Target: two component transcriptional regulator, LytTR family, from Bacteroidota (possibly one domain of it)
Target sequence: MRVVIIEDEKKTATELVGMLHQLDSEINVEAILPSVSSSIKWLNENLSPELIFSDIQLGDGLSFEIFKEITIEAPVIFCTAFNEYAIRAFESNGIDYLLKPLEEEMLHRSMEKYLRFKSHLLNHNQYTNNLRRVVAEMTTGYKQNILVNYREKIIPLRITDIQFVYAAFGSVYLHDLNANSYPVPYTIELLESMFNPRQFFRANRQFIINRDSIKNIEHYFNRKLYVIMHTETPEKIIISRIKAQLFFKWMEE
Starting binder: SEEEREQLRERYDEASILMFLLRRAARGGSFSPFFGDLSPEEIEELRSQAREAIRAYFRFEERLSQ

Every structure and every outcome below comes from a computer model judging predicted interfaces; nothing here has been measured.

## Position 24

What happens when a positive charge on the binder's first helix gives way to a neutral, polar side chain, Arg24→Gln?

The predicted effect is positive, and the substitution is carried forward. In the starting design, the binder's Arg24 forms a salt bridge with the target's Glu73, packs against it and hydrogen-bonds to its backbone. Gln24 makes only light contact with Ile72, Glu73 and Asn93. Elsewhere, the binder's Phe20 gains packing on Ala74, while Asp13 loses its salt bridge with Arg109. On paper this is a loss of contacts, so they don't explain the gain. The change was made alone, though, so the credit belongs to it.

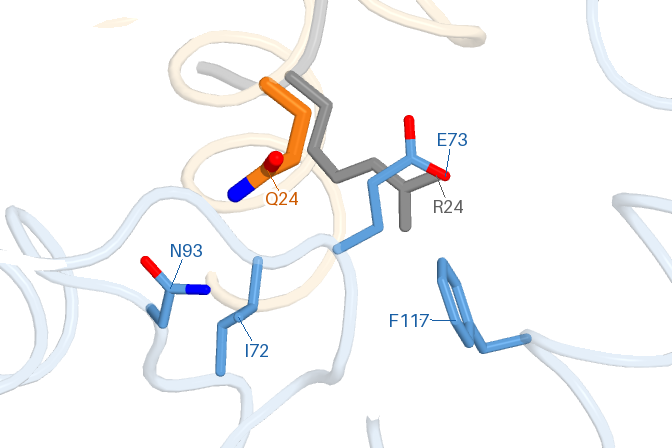
Close-up of Arg24→Gln, with the old side chain in gray, the new one in orange and the target's Ile72, Glu73, Asn93 and Phe117 in blue. Dashes in these pictures mark polar contacts in a single prediction; only those that persist from model to model count as bonds in the text.

## Positions 13, 35 and 55

Can the acid on helix 1 be made longer while two other helices change too: Asp13→Glu + Phe35→Tyr + Arg55→Gln?

This design is a poorer predicted binder, so the working design stays as it was. Asp13 packs on the target's Lys113 and forms salt bridges with Lys113 and Arg116; Glu13 keeps the packing but only the Arg116 bridge. Phe35 rests on Leu131, a contact Tyr35 does not hold. Gln55 still packs on Ile87, as Arg55 did. The binder's Arg27 gains a hydrogen bond to Asn93, but Phe34 loses His124 and Gln49 loses Met138. Keeping the negative charge at 13 probably preserves part of that site, but the three substitutions can't be judged separately.

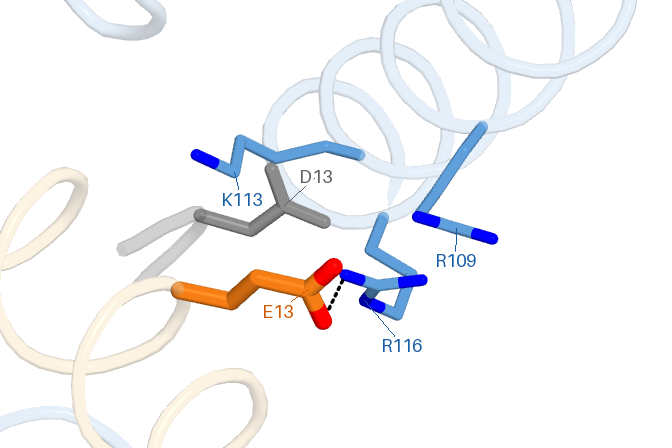
Close-up of Asp13→Glu beside the target's Arg109, Lys113 and Arg116.

## Positions 16, 45 and 49

What if a small polar residue becomes an acid on helix 1, while helix 3 takes an aromatic and an acid: Ser16→Glu + Glu45→Phe + Gln49→Glu?

By the model, this design is much less likely to bind, and it is set aside. In the working design, Ser16 packs on the target's Phe90 and Ile95 and hydrogen-bonds to Lys113 and to the backbone of Ile95. Gln49 packs on Met138, and Glu45 only grazes Thr139. For the new version the model settles on no placement it trusts, so the new contacts can't be read. One possible reason is that the larger, charged Glu16 fits poorly where Ser16 sits against Phe90 and Ile95, but the other two changes may matter as much.

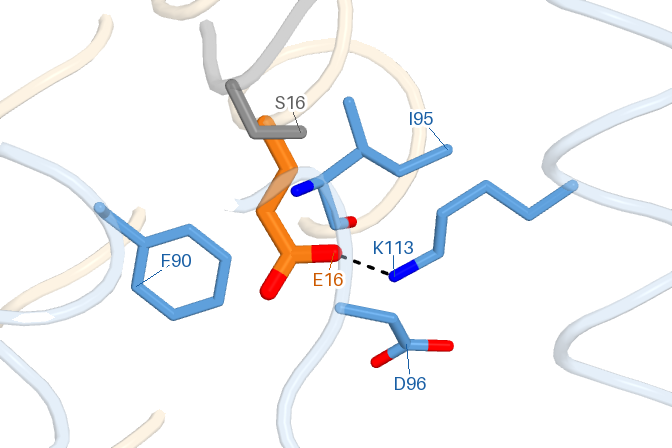
Close-up of Ser16→Glu near the target's Phe90, Ile95, Asp96 and Lys113.

## Position 20

Does adding a hydroxyl to an aromatic ring on helix 1 matter, as in Phe20→Tyr?

The model sees no clear difference, and the working design keeps Phe20. That residue packs on the target's Ala74, Pro75, Asn93, Ile95 and Phe117. Tyr20 holds all of these except Ala74, and adds packing on Glu73 and a hydrogen bond to Glu73's backbone. Since the ring is retained, most of the packing probably survives, and the extra hydrogen bond brings no visible benefit.

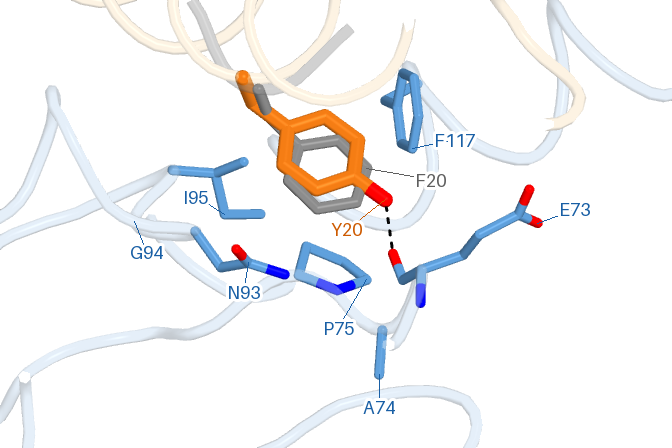
Close-up of Phe20→Tyr among the target's Glu73, Ala74, Pro75, Asn93, Gly94, Ile95 and Phe117.

## Positions 13, 34 and 35

What follows if position 13 loses its acid and two neighboring aromatics on helix 2 change as well: Asp13→His + Phe34→Leu + Phe35→Tyr?

The predicted effect is strongly negative, and nothing is carried forward. Before the change, Asp13 bridges Lys113 and Arg116 on the target, Phe34 packs on Leu121, His124 and Tyr127, and Phe35 packs on Leu131. Afterward the model offers no reliable placement, so what replaces these contacts is unknown. Histidine lacks the negative charge that pairs with Lys113 and Arg116, which may be part of the trouble. The helix 2 changes came along with it, so the blame can't be assigned.

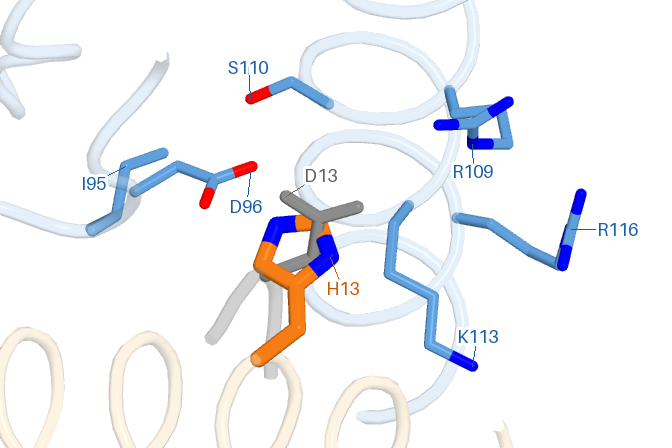
Close-up of Asp13→His near the target's Ile95, Asp96, Arg109, Ser110, Lys113 and Arg116.

## Positions 12, 14 and 34

Can one aromatic on helix 1 become an acid, a nearby acid become greasy, and an aromatic on helix 2 become polar: Tyr12→Asp + Glu14→Val + Phe34→Asn?

This is a far poorer predicted binder, and the working design is unchanged. Tyr12 had packed on the target's Phe90 and hydrogen-bonded to Asp96 and to the backbone of Tyr97. Asp12 gains a salt bridge with Lys113 but lies close to Asp96, another negative charge. Val14 packs on Val134 and Met138, where Glu14 had only brushed Val134. Asn34 holds none of Phe34's contacts with Leu121, His124 and Tyr127. Arg27 gains a hydrogen bond to the backbone of Ile72. Loss of aromatic packing at 12 and 34 is a plausible cause, though the set doesn't separate them.

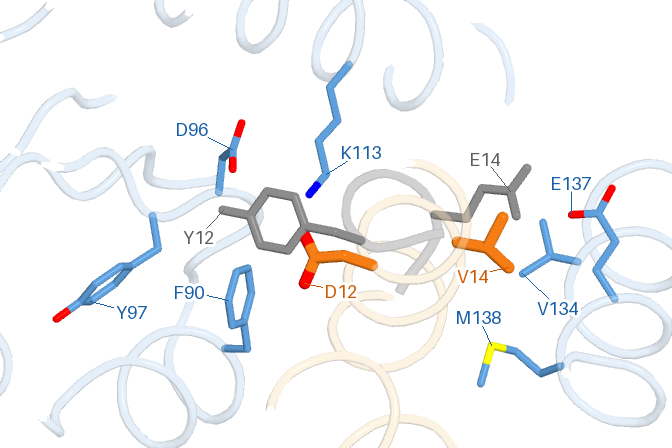
Close-up of Tyr12→Asp and Glu14→Val with the target's Phe90, Asp96, Tyr97, Lys113, Val134, Glu137 and Met138.

## Positions 6, 19 and 20

How does helix 1 fare with a new aromatic, a branched side chain and a positive charge: Glu6→Trp + Met19→Ile + Phe20→Lys?

The model expects these substitutions to hurt badly, and they are dropped. Glu6 makes no lasting contact in the working design. Met19 packs on the target's Phe90 and Glu91, and Phe20 on Ala74, Pro75, Asn93, Ile95 and Phe117. The new complex has no placement the model is sure of, leaving its contacts unreadable. Lysine is charged where phenylalanine was greasy, a likely poor match for Ile95 and Phe117, but it isn't tested alone.

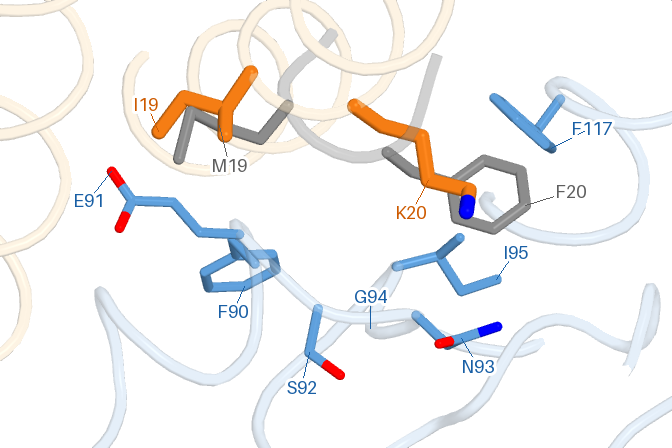
Close-up of Phe20→Lys and Met19→Ile near the target's Phe90, Glu91, Ser92, Asn93, Gly94, Ile95 and Phe117.

## Positions 18, 23 and 37

What do two changes on helix 1 and one in a loop do together: Leu18→Ile + Arg23→Ser + Asp37→Glu?

Predicted binding is about the same, so the working design stays. Leu18 touches the target's Leu131 lightly; Ile18 packs on Met138 instead. Arg23 packs on Glu91 and Ser92 and hydrogen-bonds to Glu91's backbone, whereas Ser23 makes only faint contact with Phe90, Glu91 and Asn93. Asp37 has a salt bridge with Arg132 that Glu37 does not keep. Phe34 loses His124 and Tyr127, and Phe20 exchanges Ala74 for Gly94. Gln24 and Arg27 each gain a hydrogen bond to Asn93. These gains may offset the losses.

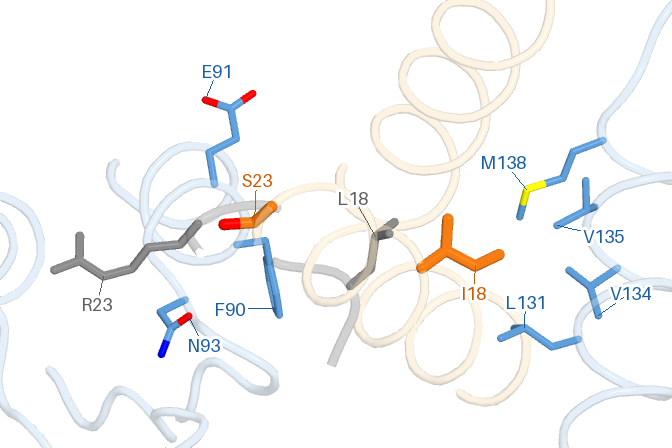
Close-up of Arg23→Ser and Leu18→Ile with the target's Phe90, Glu91, Asn93, Leu131, Val134, Val135 and Met138.

## Positions 34, 38 and 49

What if an aromatic on helix 2 shrinks, a loop residue becomes aromatic and a polar residue on helix 3 is cut short: Phe34→Leu + Leu38→Phe + Gln49→Ala?

This design is a better predicted binder, and all three substitutions join the working design. Leu34 packs on the target's His124 and Thr128, giving up Leu121 and Tyr127. Phe38 packs on Leu131 and Arg132, where Leu38 had no lasting contact, and Ala49 still rests on Met138. The binder also shifts on the target: Glu10 and Glu14 now form salt bridges with Arg116, and Glu14 hydrogen-bonds to His120. Met19 loses Glu91 and Ile54 loses Ile87. The new pairings of opposite charge may help, but the gain belongs to the set.

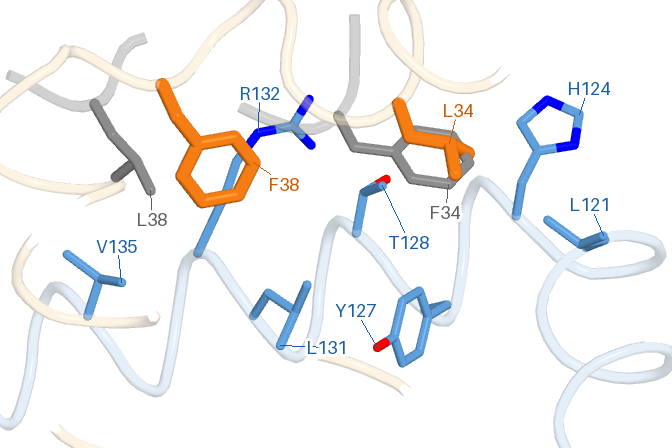
Close-up of Phe34→Leu and Leu38→Phe with the target's Leu121, His124, Tyr127, Thr128, Leu131, Arg132 and Val135.

## Positions 6, 20 and 46

Can three side chains be traded for near relatives or flexible substitutes: Glu6→Asp + Phe20→Met + Leu46→Ile?

The predicted effect is negative, and the working design is kept. Met20 still packs on the target's Pro75, Asn93 and Phe117 but loses Ala74 and Ile95. Asp6 lacks even the faint contact Glu6 had with Arg109, while Ile46 packs on Val135 just as Leu46 did. The binder shifts again. Tyr12 and Gln24 gain hydrogen bonds to the backbones of Tyr97 and Glu73, and Leu21 gains packing on His120. Glu14 loses its hydrogen bond to His120, Ser16 its packing on Ile95, and Ile17 its packing on His120. Methionine has no aromatic ring, which may explain part of the lost packing.

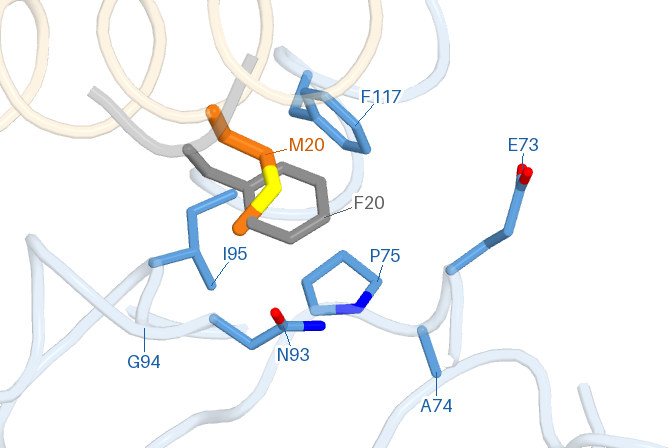
Close-up of Phe20→Met among the target's Glu73, Ala74, Pro75, Asn93, Gly94, Ile95 and Phe117.

## Positions 2, 27 and 54

What happens with a proline near the start of helix 1, a smaller residue near its end and an acid on helix 3: Glu2→Pro + Arg27→Ser + Ile54→Glu?

By the model, this version is far less likely to bind, and it goes no further. Position 2 touches nothing on the target before or after. Arg27 loses its hydrogen bond to the backbone of Phe67. Ile54 packs on Phe90, but Glu54 barely reaches it. In the shifted pose, Tyr12 loses its hydrogen bond to Asp96, Arg55 its packing on Ile87, and Phe58 its packing on Tyr97. A charged side chain is probably a poor partner for Phe90, though the three changes share the result.

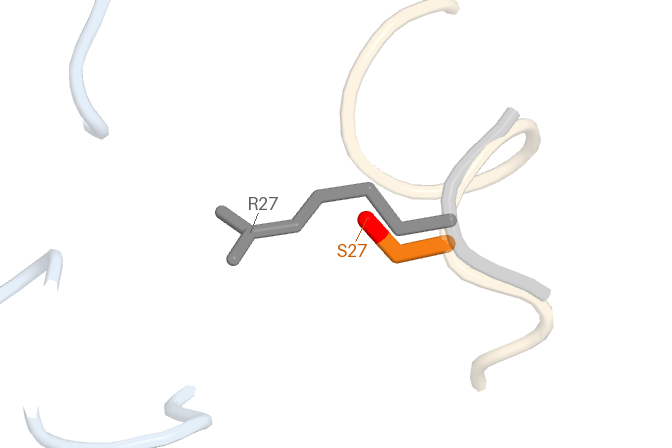
Close-up of Arg27→Ser, with the old binder laid onto the new pose and no target residue close enough to be drawn.

## Positions 23, 60 and 61

What if a charge leaves helix 1 and another is reversed on helix 3, beside a new hydroxyl: Arg23→Asn + Phe60→Tyr + Glu61→Arg?

The model favors this design, and the working design takes on all three substitutions. Arg23's packing on the target's Glu91 and Ser92 disappears, and its hydrogen bond to Glu91's backbone is replaced by one from Asn23 to Phe90's backbone. Residue 60 makes no lasting contact in either form. Arg61 packs on Leu99 and hydrogen-bonds to the backbone of Tyr97, where Glu61 reached nothing. This new contact is a reasonable candidate for the gain, but not an isolated one.

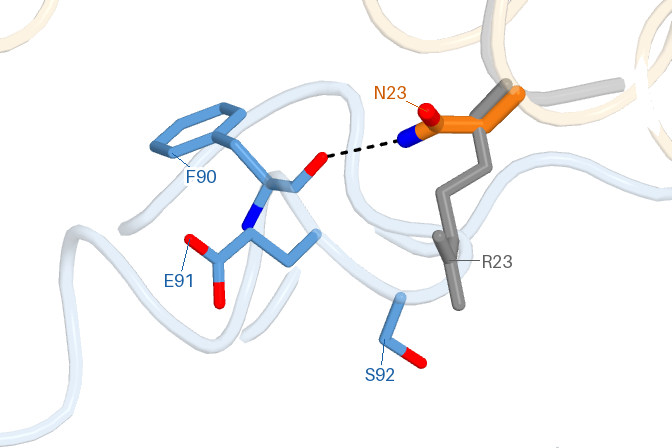
Close-up of Arg23→Asn with the target's Phe90, Glu91 and Ser92.

## Positions 17, 45 and 58

Can helix 1 lose a little bulk while helix 3 swaps an acid for an amide and an aromatic for a positive charge: Ile17→Val + Glu45→Asn + Phe58→Arg?

These substitutions are expected to hurt a great deal, and none is kept. Ile17 packs on the target's Lys113, Arg116, Phe117 and His120; Val17 keeps only Lys113 and Phe117. Glu45's slight touch on Met138 and Thr139 vanishes. Phe58 packs on Ala86, Phe90 and Tyr97, while Arg58 keeps Ala86 and hydrogen-bonds to Asn83. Leu34's backbone gains a hydrogen bond to Thr128 and Phe35 gains Leu131, but Arg61 loses Leu99. Losing the aromatic ring at 58 may matter most, but this remains a guess.

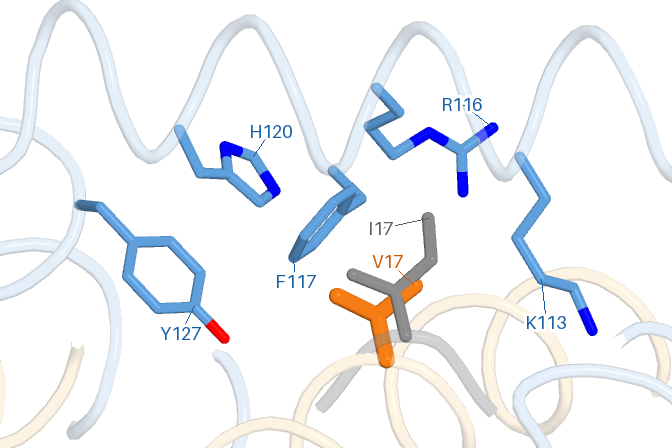
Close-up of Ile17→Val with the target's Lys113, Arg116, Phe117, His120 and Tyr127.

## Positions 17, 45 and 61

And if position 17 becomes positively charged, while helix 3 takes two smaller, uncharged residues: Ile17→Lys + Glu45→Ala + Arg61→Val?

This is a much poorer predicted binder, and the working design stands. Lys17 keeps packing on the target's Lys113 and Phe117 but loses Arg116 and His120. Ala45 lacks Glu45's light contact with Met138 and Thr139, and Val61 has neither Arg61's packing on Leu99 nor its hydrogen bond to Tyr97's backbone. The salt bridges from Glu10 and Glu14 to Arg116 go too, as does Glu14's hydrogen bond to His120. Tyr12 gains a hydrogen bond to Tyr97's backbone, Phe35 packs on Leu131, and Ile54 on Ile87. Adding positive charge beside Lys113 is probably unfavorable, though not separable from the rest.

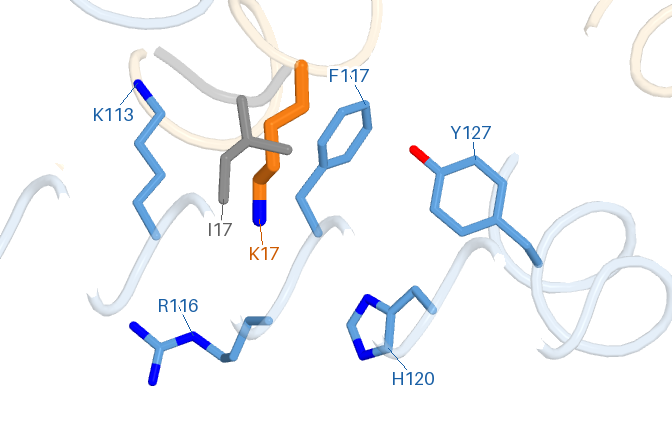
Close-up of Ile17→Lys with the target's Lys113, Arg116, Phe117, His120 and Tyr127.

## Positions 14, 21 and 27

What if three helix 1 residues change together, an acid to histidine, a leucine to an aromatic and one positive residue to another: Glu14→His + Leu21→Tyr + Arg27→Lys?

The predicted effect is strongly negative, and the trio is left behind. His14 packs on the target's Phe117, Val134, Glu137 and Met138 and hydrogen-bonds to Glu137, but Glu14's salt bridge with Arg116 and hydrogen bond to His120 are gone. Tyr21 packs on Leu121 rather than Phe117 and Tyr127. Lys27 hydrogen-bonds to Asn93, where Arg27 had only loose contacts. Arg11 gains a hydrogen bond to Ser193's backbone, and Ala15 and Leu18 gain Met138. Glu10 loses its salt bridge with Arg116, and Ile17 its packing on Arg116 and His120. Without its acid, position 14 can't pair with Arg116's charge, one likely cost among several.

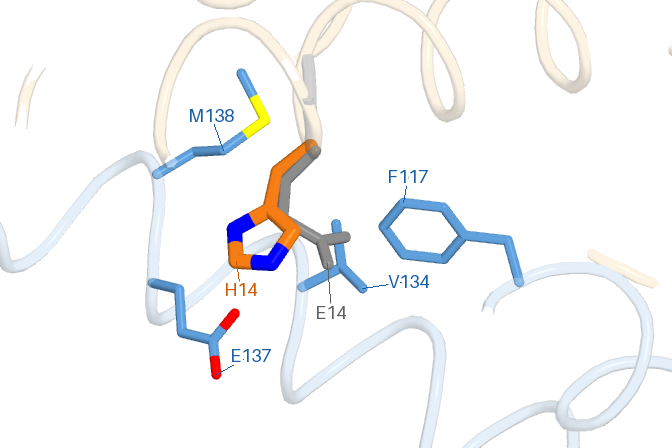
Close-up of Glu14→His, with the old binder laid onto the new pose and the target's Phe117, Val134, Glu137 and Met138.

## Position 41

Does it matter if an acid on helix 3 becomes greasy, Glu41→Leu?

Hardly, by the model: predicted binding is about the same, and Glu41 stays. Neither side chain makes a lasting contact with the target, which fits the absence of a clear effect.

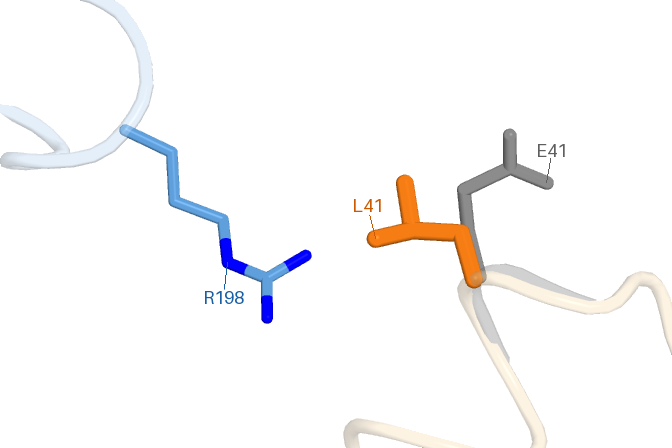
Close-up of Glu41→Leu, with the target's Arg198.

## Positions 38, 42 and 46

What happens when the loop aromatic reverts to leucine while helix 3 takes a proline and a polar residue: Phe38→Leu + Glu42→Pro + Leu46→Gln?

The design becomes a far poorer predicted binder, and the working design is retained. Leu38 loses the packing on the target's Leu131 and Arg132, and Pro42 loses Glu42's contact with Val135. Gln46 keeps Val135 and adds Thr139. The pose shifts, costing Glu10 and Glu14 their salt bridges with Arg116 and Glu14 its hydrogen bond to His120, while Asp13 moves near the like-charged Asp96. Proline tends to disrupt helices, so Pro42 may contribute, but no single change can be blamed.

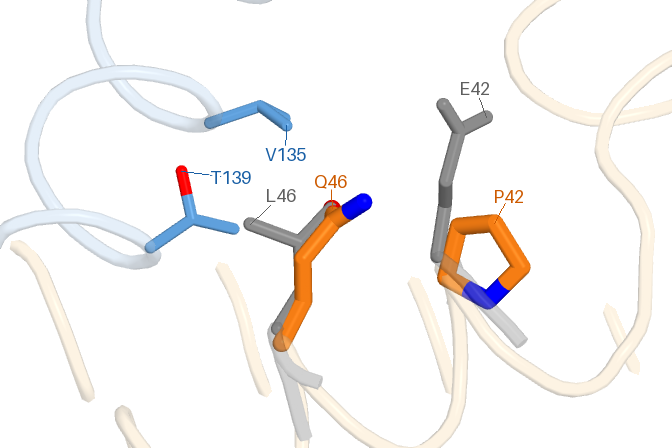
Close-up of Leu46→Gln and Glu42→Pro, with the old binder laid onto the new pose and the target's Val135 and Thr139.

## The design that results

The best design is the working design reached with Arg23→Asn + Phe60→Tyr + Glu61→Arg, which also carries Arg24→Gln and Phe34→Leu + Leu38→Phe + Gln49→Ala. It is a far better predicted binder than the start.

Final binder: SEEEREQLRERYDEASILMFLLNQAARGGSFSPLFGDFSPEEIEELRSAAREAIRAYFRYRERLSQ

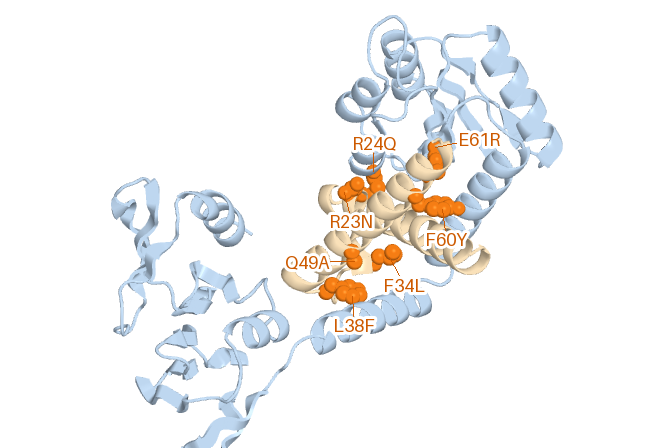
The whole final complex, with the target in pale blue, the binder in pale orange and the side chains that differ from the start as orange spheres.

## What this target wants from a binder

The predictions favor a greasy, largely aromatic core facing the target's Phe90, Ile95 and Phe117. Position 20 wants an aromatic ring: tyrosine does about as well as phenylalanine, while methionine and lysine appear only in poorer groups. Tyr12, Ile17, Ile54 and Phe58 also look worth keeping, since every group that replaces one of them does worse, though none was tested alone. Position 34 is more forgiving: leucine appears in both a winning and a losing group.

Around that core, the target's Arg109, Lys113 and Arg116 call for acids. Asp13 and Glu14 are the safer choices, with Glu10 in support; replacements at 13 and 14 appear only in poorer designs. Small Ser16 suits its place between Phe90, Ile95 and Lys113. At the edges, Phe38 against Leu131 and Arg132, and Arg61 against Leu99 and Tyr97, each arrive in a better group and leave in a much worse one, which is suggestive but not proof.

What to avoid, by the same predictions, is charge set into the greasy core and the loss of acids facing the basic patch. A salt bridge is no guarantee either: giving up Arg24's bridge to Glu73 is the one single substitution that clearly helps. Position 41, which touches nothing, is free to vary, at least between glutamate and leucine.